# Fitting a nanobody to an SGNH esterase surface

A tyrosine with acidic neighbors stands on a helix of the SGNH hydrolase-type esterase domain-containing protein from Okeania sp. SIO2C9. This protein was the target for a nanobody, edited by a script that always worked from the best design so far, called the parent. Every structure and every change in binding described here was computed, and none was measured.

Target sequence: MIYTEFQYFLRIKRQLFLSVNLNIKEIVSQSRQLGAVVILTTIFPMSEVPFKRKFFWSPDIVATAIQEVNDFIYSLENEDVIIFDTGDILVNQQGKVRGEYSIDFIHLNRAGYKVLNEKLMPVLKRL

Starting nanobody: QVQLQESGGGLVQAGGSLRLSCAASGNPDEIGPMGWYRQAPGKEREFVAAIRRGGNTYYADSVKGRFTISRDNAKNTVYLQMNSLKPEDTAVYYCASGIRRYWGQGTQVTVSS

Backbone model:
Amino acid sequence: MIYTEFQYFLRIKRQLFLSVNLNIKEIVSQSRQLGAVVILTTIFPMSEVPFKRKFFWSPDIVATAIQEVNDFIYSLENEDVIIFDTGDILVNQQGKVRGEYSIDFIHLNRAGYKVLNEKLMPVLKRL
Amino acid sequence: QVQLQESGGGLVQAGGSLRLSCAASGNPDEIGPMGWYRQAPGKEREFVAAIRRGGNTYYADSVKGRFTISRDNAKNTVYLQMNSLKPEDTAVYYCASGIRRYWGQGTQVTVSS
């Protein structure tokens, strides 16, 4: 049961990542055809995952998935595509979103979005 | 204000190795993620690798498995260990920080066949 579900999840995960990455690439391509400079944000990681969720859900698989999509996002970086790394702004030394920016282990609060906007503004001014 | 100084470039034979360094000085609040870009003659500048303060790393597909980025936070210095170098790695390598706000002057890497 658990082994079979893991193999099925890995197959679905690969197809979903291919679809996500292709969609990101296509959106970037269409935006550049219009002459736009593109700012791509990275997917920020989770905050501390509650123990109960760790028992039935693997944060390491989700963290790996985020890293793989972020690797692809960074691969699109060029003169007209700027990568805005949200994780550098939001995380503590353990690579998890700080509690002061979090509602729960996957959602940012108002302070989290405020700090992202404050760091984004200088990037916009340099365009 | 952040100033970036690259070092470690040079001439090396294919299959060889080089280690690039980039020292950052100035306002620590503006340093942010640090990374390496490269530009070969007649080509656009391209992303090579990046590293966050927390240690997460990102690589272009063309260098995965051959290049390793690392960071010494006490020195605000980023390193690029380049192994198994190929002639197509020949370029000027630039260090960047602050989401492309600050750039070094570049260091030449030449890989001979």
């Amino acid at each position: 049961m658990i082994y079979t579900e893991f193999q099925y999840f890995l197959r679905i995960k690969r197809q979903l990542f291919l679809s996500v990455n292709l969609n990101i690439k296509e959106i970037v391509s269409q935006s550049r055809q219009l002459g736009a400079v593109v700012i791509l944000t990275t997917i920020f990681p989770m905050s501390e995952v509650p123990f109960k969720r760790k028992f039935f859900w693997s944060p390491d698989i989700v963290a790996t998935a985020i890293q793989e999509v972020n690797d692809f996002i960074y691969s699109l970086e060029n003169e007209d595509v700027i990568i805005f790394d949200t994780g550098d702004i939001l995380v503590n030394q353990q690579g998890k979103v700080r509690g002061e920016y979090s509602i729960d282990f996957i959602h940012l609060n108002r302070a989290g979005y405020k700090v992202l906007n404050e760091k984004l503004m200088p990037v916009l001014k340099r365009l | 204000q952040v100033q970036l100084q690259e070092s470690g470039g040079g001439l090396v034979q294919a299959g060889g190795s080089l280690r690039l360094s980039c020292a950052a000085s100035g306002n620590p609040d503006e340093i942010g993620p640090m990374g390496w870009y490269r530009q070969a003659p007649g080509k656009e500048r391209e992303f090579v690798a990046a590293i966050r303060r927390g240690g997460n790393t990102y690589y272009a597909d063309s260098v995965k498995g051959r290049f390793t980025i690392s960071r010494d936070n006490a020195k605000n210095t980023v390193y690029l260990q380049m192994n198994s170098l190929k002639p197509e790695d020949t370029a000027v390598y630039y260090c960047a920080s602050g989401i492309r706000r600050y750039w070094g002057q570049g260091t030449q890497v030449t890989v001979s066949s």

Residues are numbered sequentially along each chain, without an antibody scheme, making that tyrosine the target's Tyr74. The starting nanobody could not be placed reliably on the target.

## 1. R52Y+Y58L

The predicted effect of R52Y+Y58L, both in the binder's CDR2 loop, was negative. One edit removed a positive charge and the other an aromatic ring, but neither parent nor variant docked clearly enough for contacts to explain the result.

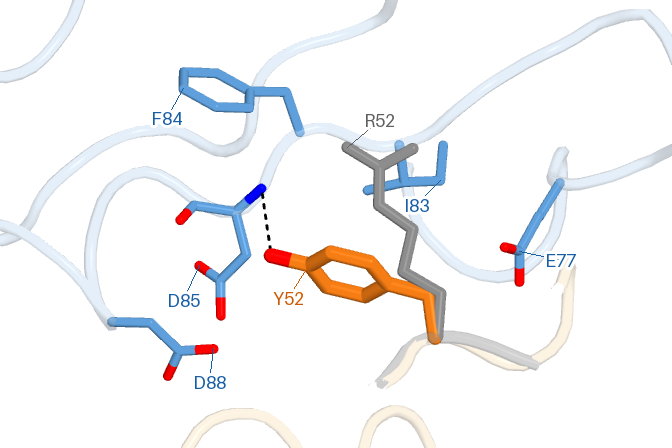
R52Y (old side chain gray, new orange) with target Glu77, Asp85 and Asp88 (blue), the parent laid onto the new pose. In every panel, a dashed line is a polar contact in that particular model; the discussion ignores those that don't recur across predictions.

## 2. D29P+I99L

D29P+I99L was computed to be unfavorable. Proline replaced an acid in CDR1, restricting the backbone, while leucine shifted a side-chain branch in CDR3. The binding geometry stayed uncertain, as did the cause.

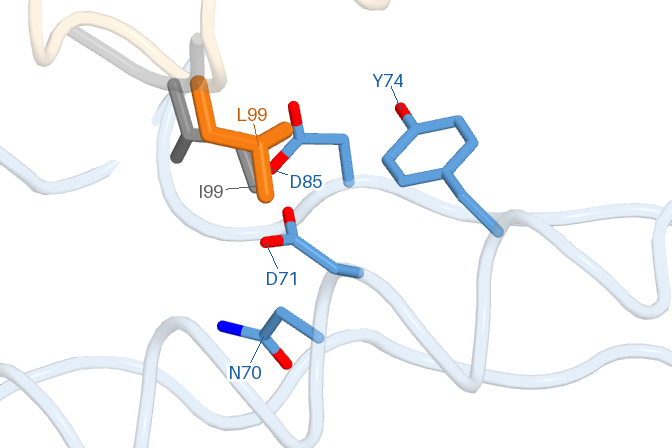
I99L with target Asn70, Asp71 and Tyr74, the parent laid onto the new pose.

## 3. R52H+Y58E+R101G

For R52H+Y58E+R101G, the predicted effect was negative. CDR2 and CDR3 each lost an arginine, and CDR2 gained an acid. That shift might suit an acidic surface poorly, though no dependable contacts supported the inference.

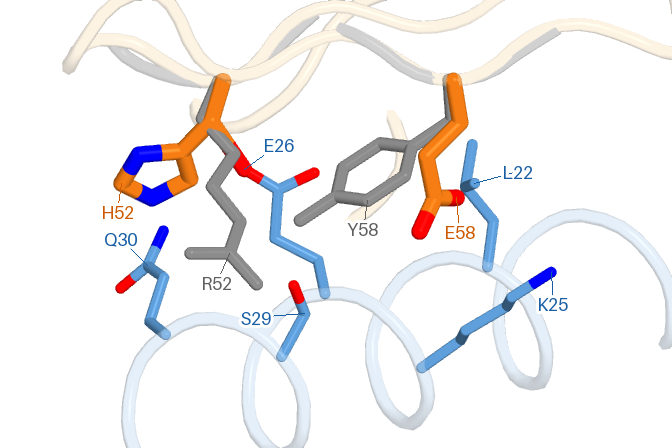
R52H+Y58E with target Lys25, Glu26 and Gln30, the parent laid onto the new pose.

## 4. R53K+Y58H+I99V

R53K+Y58H+I99V came out unfavorable in the computation. CDR2 kept its positive charge at 53 and took a smaller ring at 58, while CDR3 lost a little hydrophobic bulk. No trustworthy pose showed which mattered.

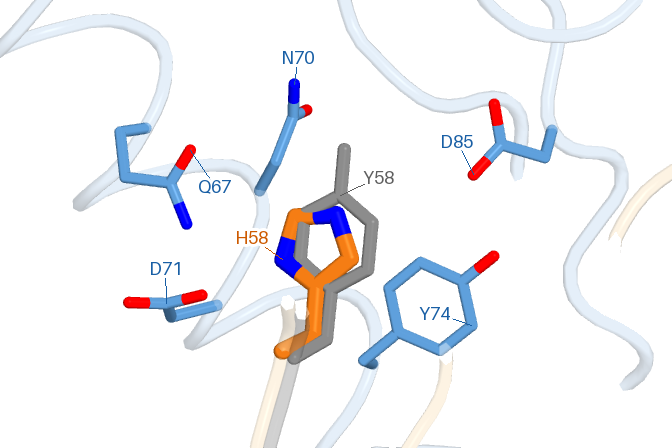
Y58H with target Gln67, Asn70, Asp71 and Tyr74.

## 5. G32K+Y58W

G32K+Y58W had a negative predicted effect. A flexible CDR1 glycine became a long cation and the CDR2 ring grew, leaving the nanobody's placement still unresolved.

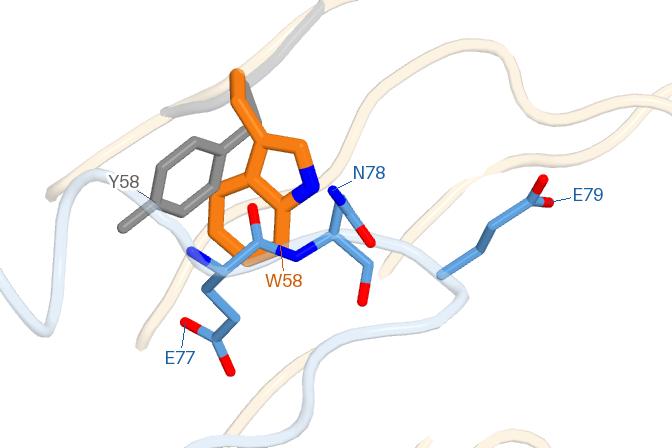
Y58W with target Glu77, Asn78 and Glu79, the parent laid onto the new pose.

## 6. T57S

T57S, in CDR2, was computed to be about neutral, and the parent was kept. Ser57 hydrogen-bonded through its backbone to target Gln67. Such a bond does not require threonine's methyl group, which may explain the indifference.

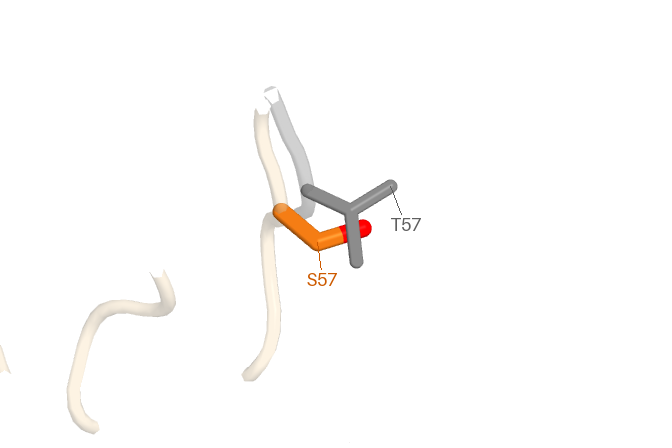
T57S, with no target residue close enough to be drawn.

## 7. Y58R

Y58R alone was computed to be unfavorable, with no reliable contacts to say why. Every variant replacing this CDR2 tyrosine had fared worse, suggesting that its phenol ring was useful, although only this trial isolated the position.

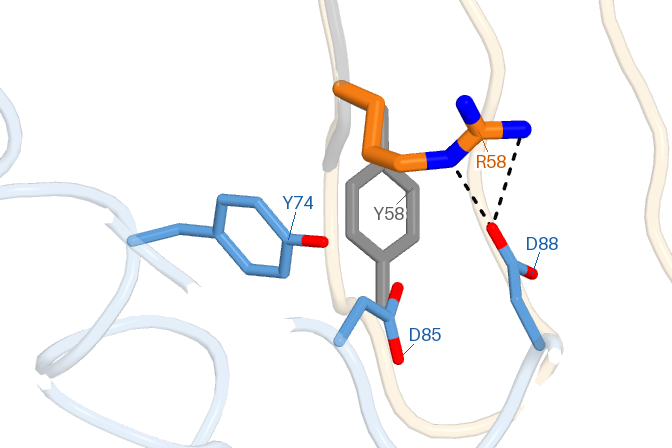
Y58R with target Tyr74, Asp85 and Asp88, the parent laid onto the new pose.

## 8. G32P+P33T

The predicted effect of G32P+P33T was negative. The pair moved a CDR1 proline one place earlier at the expense of a glycine. This may have reshaped the loop, but the docking was too uncertain to tell.

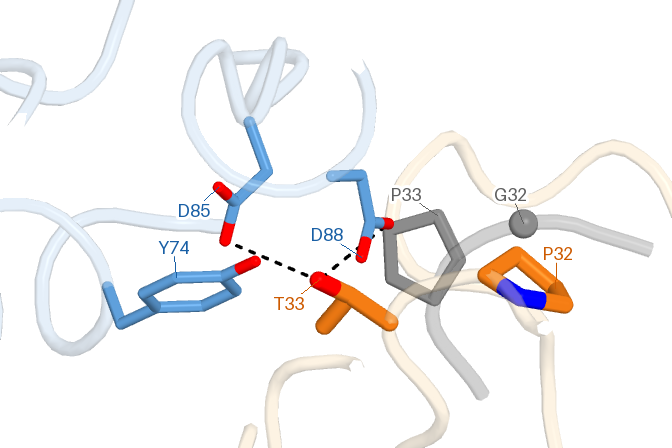
G32P+P33T with target Tyr74, Asp85 and Asp88.

## 9. G32L+R100K

With G32L+R100K, the computed change was unfavorable. CDR1 gained hydrophobic bulk and CDR3 exchanged one cation for another. Their contributions could not be separated, and no credible pose emerged.

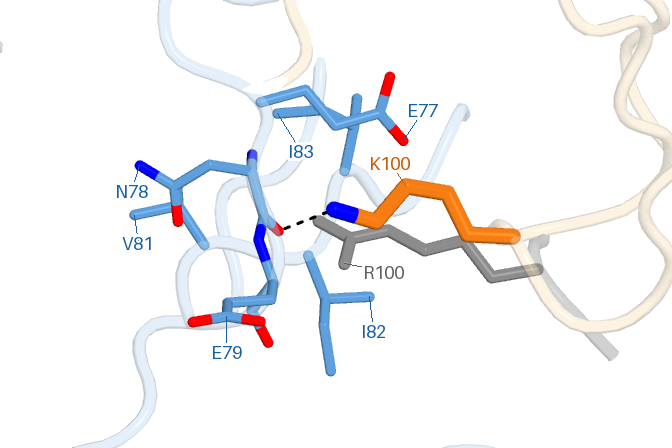
R100K with target Glu77, Asn78 and Ile82.

## 10. R100K

R100K by itself also had a negative predicted effect. Because lysine preserved the charge, arginine's reach or its broader hydrogen-bonding group probably mattered, though the contacts remained undefined.

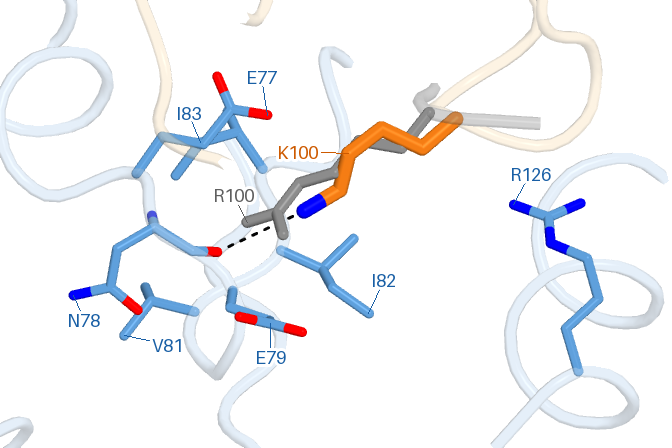
R100K with target Glu77, Val81 and Arg126.

## 11. G54N+I99E

G54N+I99E was computed to be favorable and became the parent. Where placement had been uncertain, contacts could now be read. In CDR2, Asn54 hydrogen-bonded to the backbone of target Asn92 and rested against Gln93. In CDR3, Glu99 lay against target Phe84 and Val123, and its backbone bonded to Arg126.

Asparagine offers an amide that glycine lacks, while glutamate's methylene groups can still meet nonpolar neighbors. Either edit, or both, could have settled the pose.

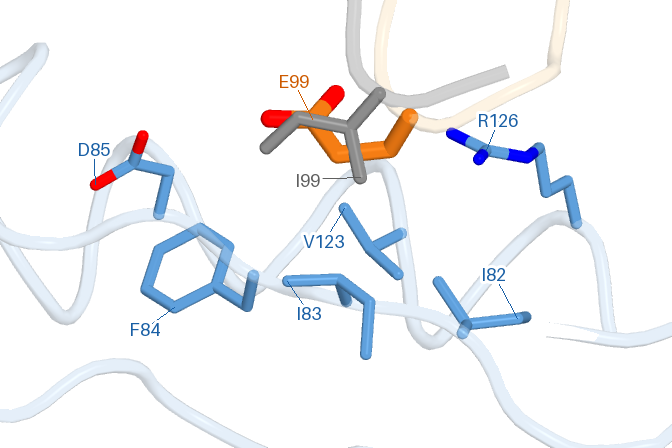
I99E with target Phe84, Val123 and Arg126.

## 12. R52H+R53Y+R100K

The predicted effect of R52H+R53Y+R100K was strongly negative. The parent's Arg52, Arg53 and Arg100 had formed salt bridges with target Asp85, Asp88 and Glu77, respectively. The variant lost its defined placement, plausibly because pairings in both loops were disturbed at once.

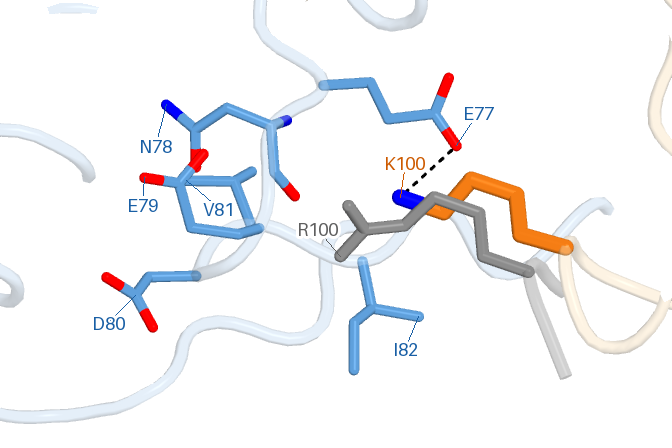
R100K with target Glu77, Asn78 and Val81.

## 13. P33D+Y59H+R101Q

P33D+Y59H+R101Q was computed to be highly unfavorable. Binder Pro33 had sat against target Asp85 and Asp88, Tyr59 had grazed target Asp71, and Arg101 had lain against the like-charged target Arg126. No dependable pose survived. Putting an aspartate beside two others may have outweighed any relief of repulsion at 101, but that edit was not isolated.

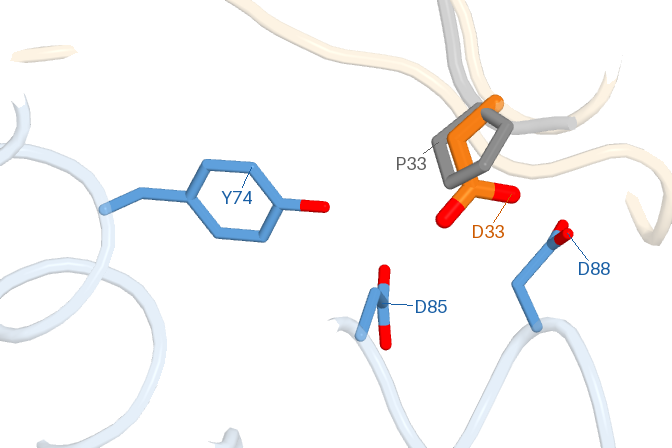
P33D with target Tyr74, Asp85 and Asp88, the variant laid onto the parent's pose.

## 14. D29P+R53A+R100S

A large negative effect was predicted for D29P+R53A+R100S. Binder Asp29 had only brushed target Lys119, whereas the two arginines had supplied salt bridges to target Asp88 and Glu77, plus hydrogen bonds to the target's backbone. Their shortening seemed the likelier reason that the placement became uncertain.

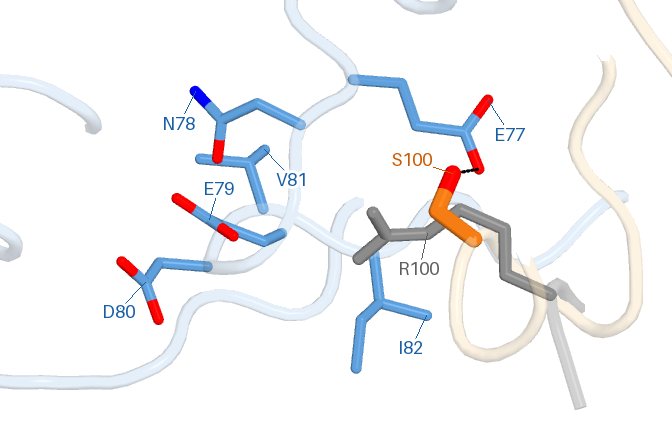
R100S with target Glu77, Asn78 and Val81.

## 15. R100L

The single edit R100L was computed to be strongly unfavorable. Arg100 had paired with target Glu77 and hydrogen-bonded to the backbone of Asn78 and Val81. Leucine's side chain can do neither, and the pose was no longer reliable. Losing this polar anchor without compensation was probably the cost.

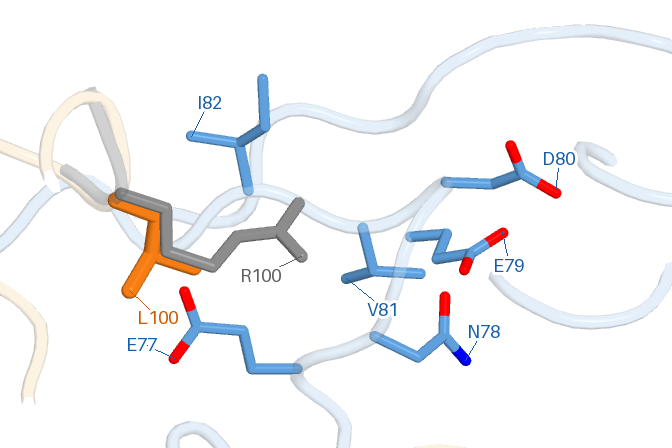
R100L with target Glu77, Asn78 and Val81, the variant laid onto the parent's pose.

## 16. R52N

R52N had a positive predicted effect and was carried forward. Arginine's salt bridge with target Asp85 gave way to a hydrogen bond from Asn52, which still lay against Asp85 and Asp88.

Nearby, binder Asn54 left target Asn92 and Gln93 and bonded to the backbone of Gly87, Asp88 and Val91, while binder Arg53 gave up a bond to the Asp88 backbone. The compact amide may have let CDR2 seat more closely, repaying the lost ion pair.

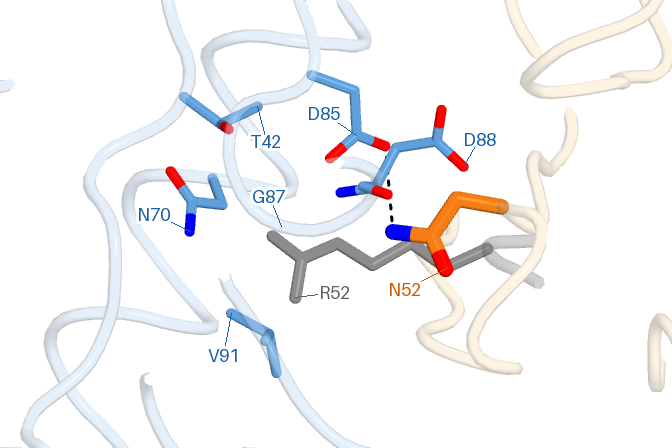
R52N with target Asp85, Gly87, Asp88 and Val91.

## 17. A50V+E99G+R100P

The computed change for A50V+E99G+R100P was favorable, making this the new parent. In CDR2, Val50 met target Tyr74 as alanine had. Gly99 surrendered glutamate's salt bridge with target Arg126 and only skimmed Ile82 and Val123. Pro100 now nestled against those residues, bonding through its backbone to Arg126, whereas Arg100 had engaged target Glu77 and Asn78.

Binder Arg101 left its like-charged neighbor Arg126 and took over the Glu77 salt bridge. Binder Tyr102 gained a hydrogen bond to Arg126 as Gly98 lost one. CDR3 had apparently shifted register, keeping an arginine on Glu77, which could explain the contrast with R100L. No single edit could be given the credit.

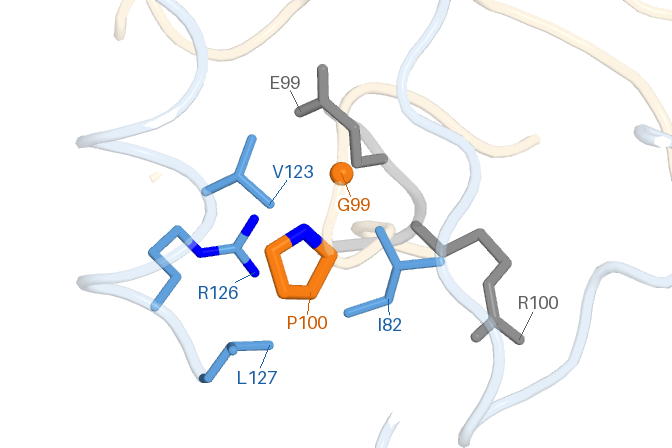
E99G+R100P with target Ile82, Val123 and Arg126, the previous parent laid onto the new pose.

## 18. N56S+P100R

The predicted effect of N56S+P100R was negative. In CDR2, Ser56 lost asparagine's glancing contacts around target Gly87 and Val91. Arg100 returned to target Glu77 and Asn78 without a salt bridge, abandoning proline's contacts with Ile82, Val123 and Arg126. That vacancy may have been the main cost, although contacts also shifted at binder Phe47, Asn52, Asn54 and Tyr58.

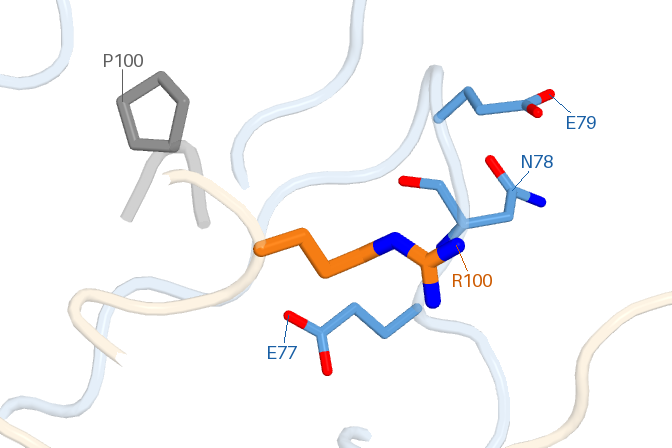
P100R with target Glu77, Asn78 and Glu79, the parent laid onto the new pose.

## What the target asks of a binder

The best design came from trial 17. It carried A50V+R52N+G54N+I99G+R100P and was computed to be far more favorable than the start.

Final nanobody: QVQLQESGGGLVQAGGSLRLSCAASGNPDEIGPMGWYRQAPGKEREFVAVINRNGNTYYADSVKGRFTISRDNAKNTVYLQMNSLKPEDTAVYYCASGGPRYWGQGTQVTVSS

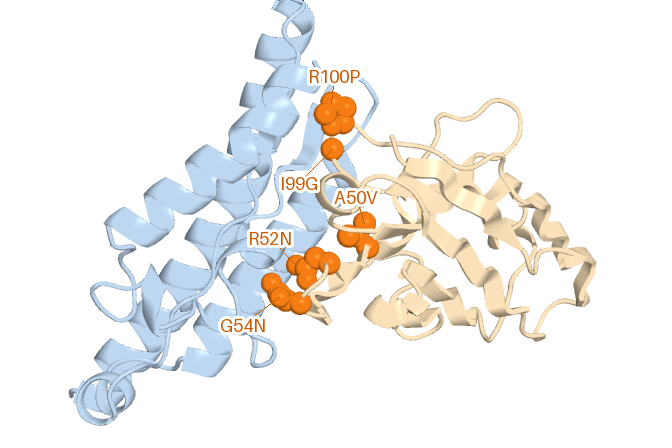
The final complex, target pale blue and binder pale orange, with side chains that differ from the start as orange spheres.

The predictions favored cations placed to meet particular target acids: binder Arg53 with Asp88, Arg101 with Glu77, and framework Lys64 with Asp71. They also favored small neutral amides in CDR2, with Asn52 bonding to target Asp85 and Asn54 to the target's backbone and Arg98.

Nonpolar contact centered on two places. Binder Phe47, Val50 and Tyr58 gathered around target Tyr74, while Pro100, following a glycine, covered target Ile82 and Val123. Binder Tyr37 and Tyr102 added hydrogen bonds to target Glu77 and Arg126, and the backbone at binder positions 57 and 59 held target Gln67 and Asp71.

The predictions argued against replacing binder Tyr58, against leaving target Glu77 without an arginine partner and, more tentatively, against an acid at binder position 33. A salt bridge could be given up in the favored designs, but there new hydrogen bonds or a neighboring residue took up its work.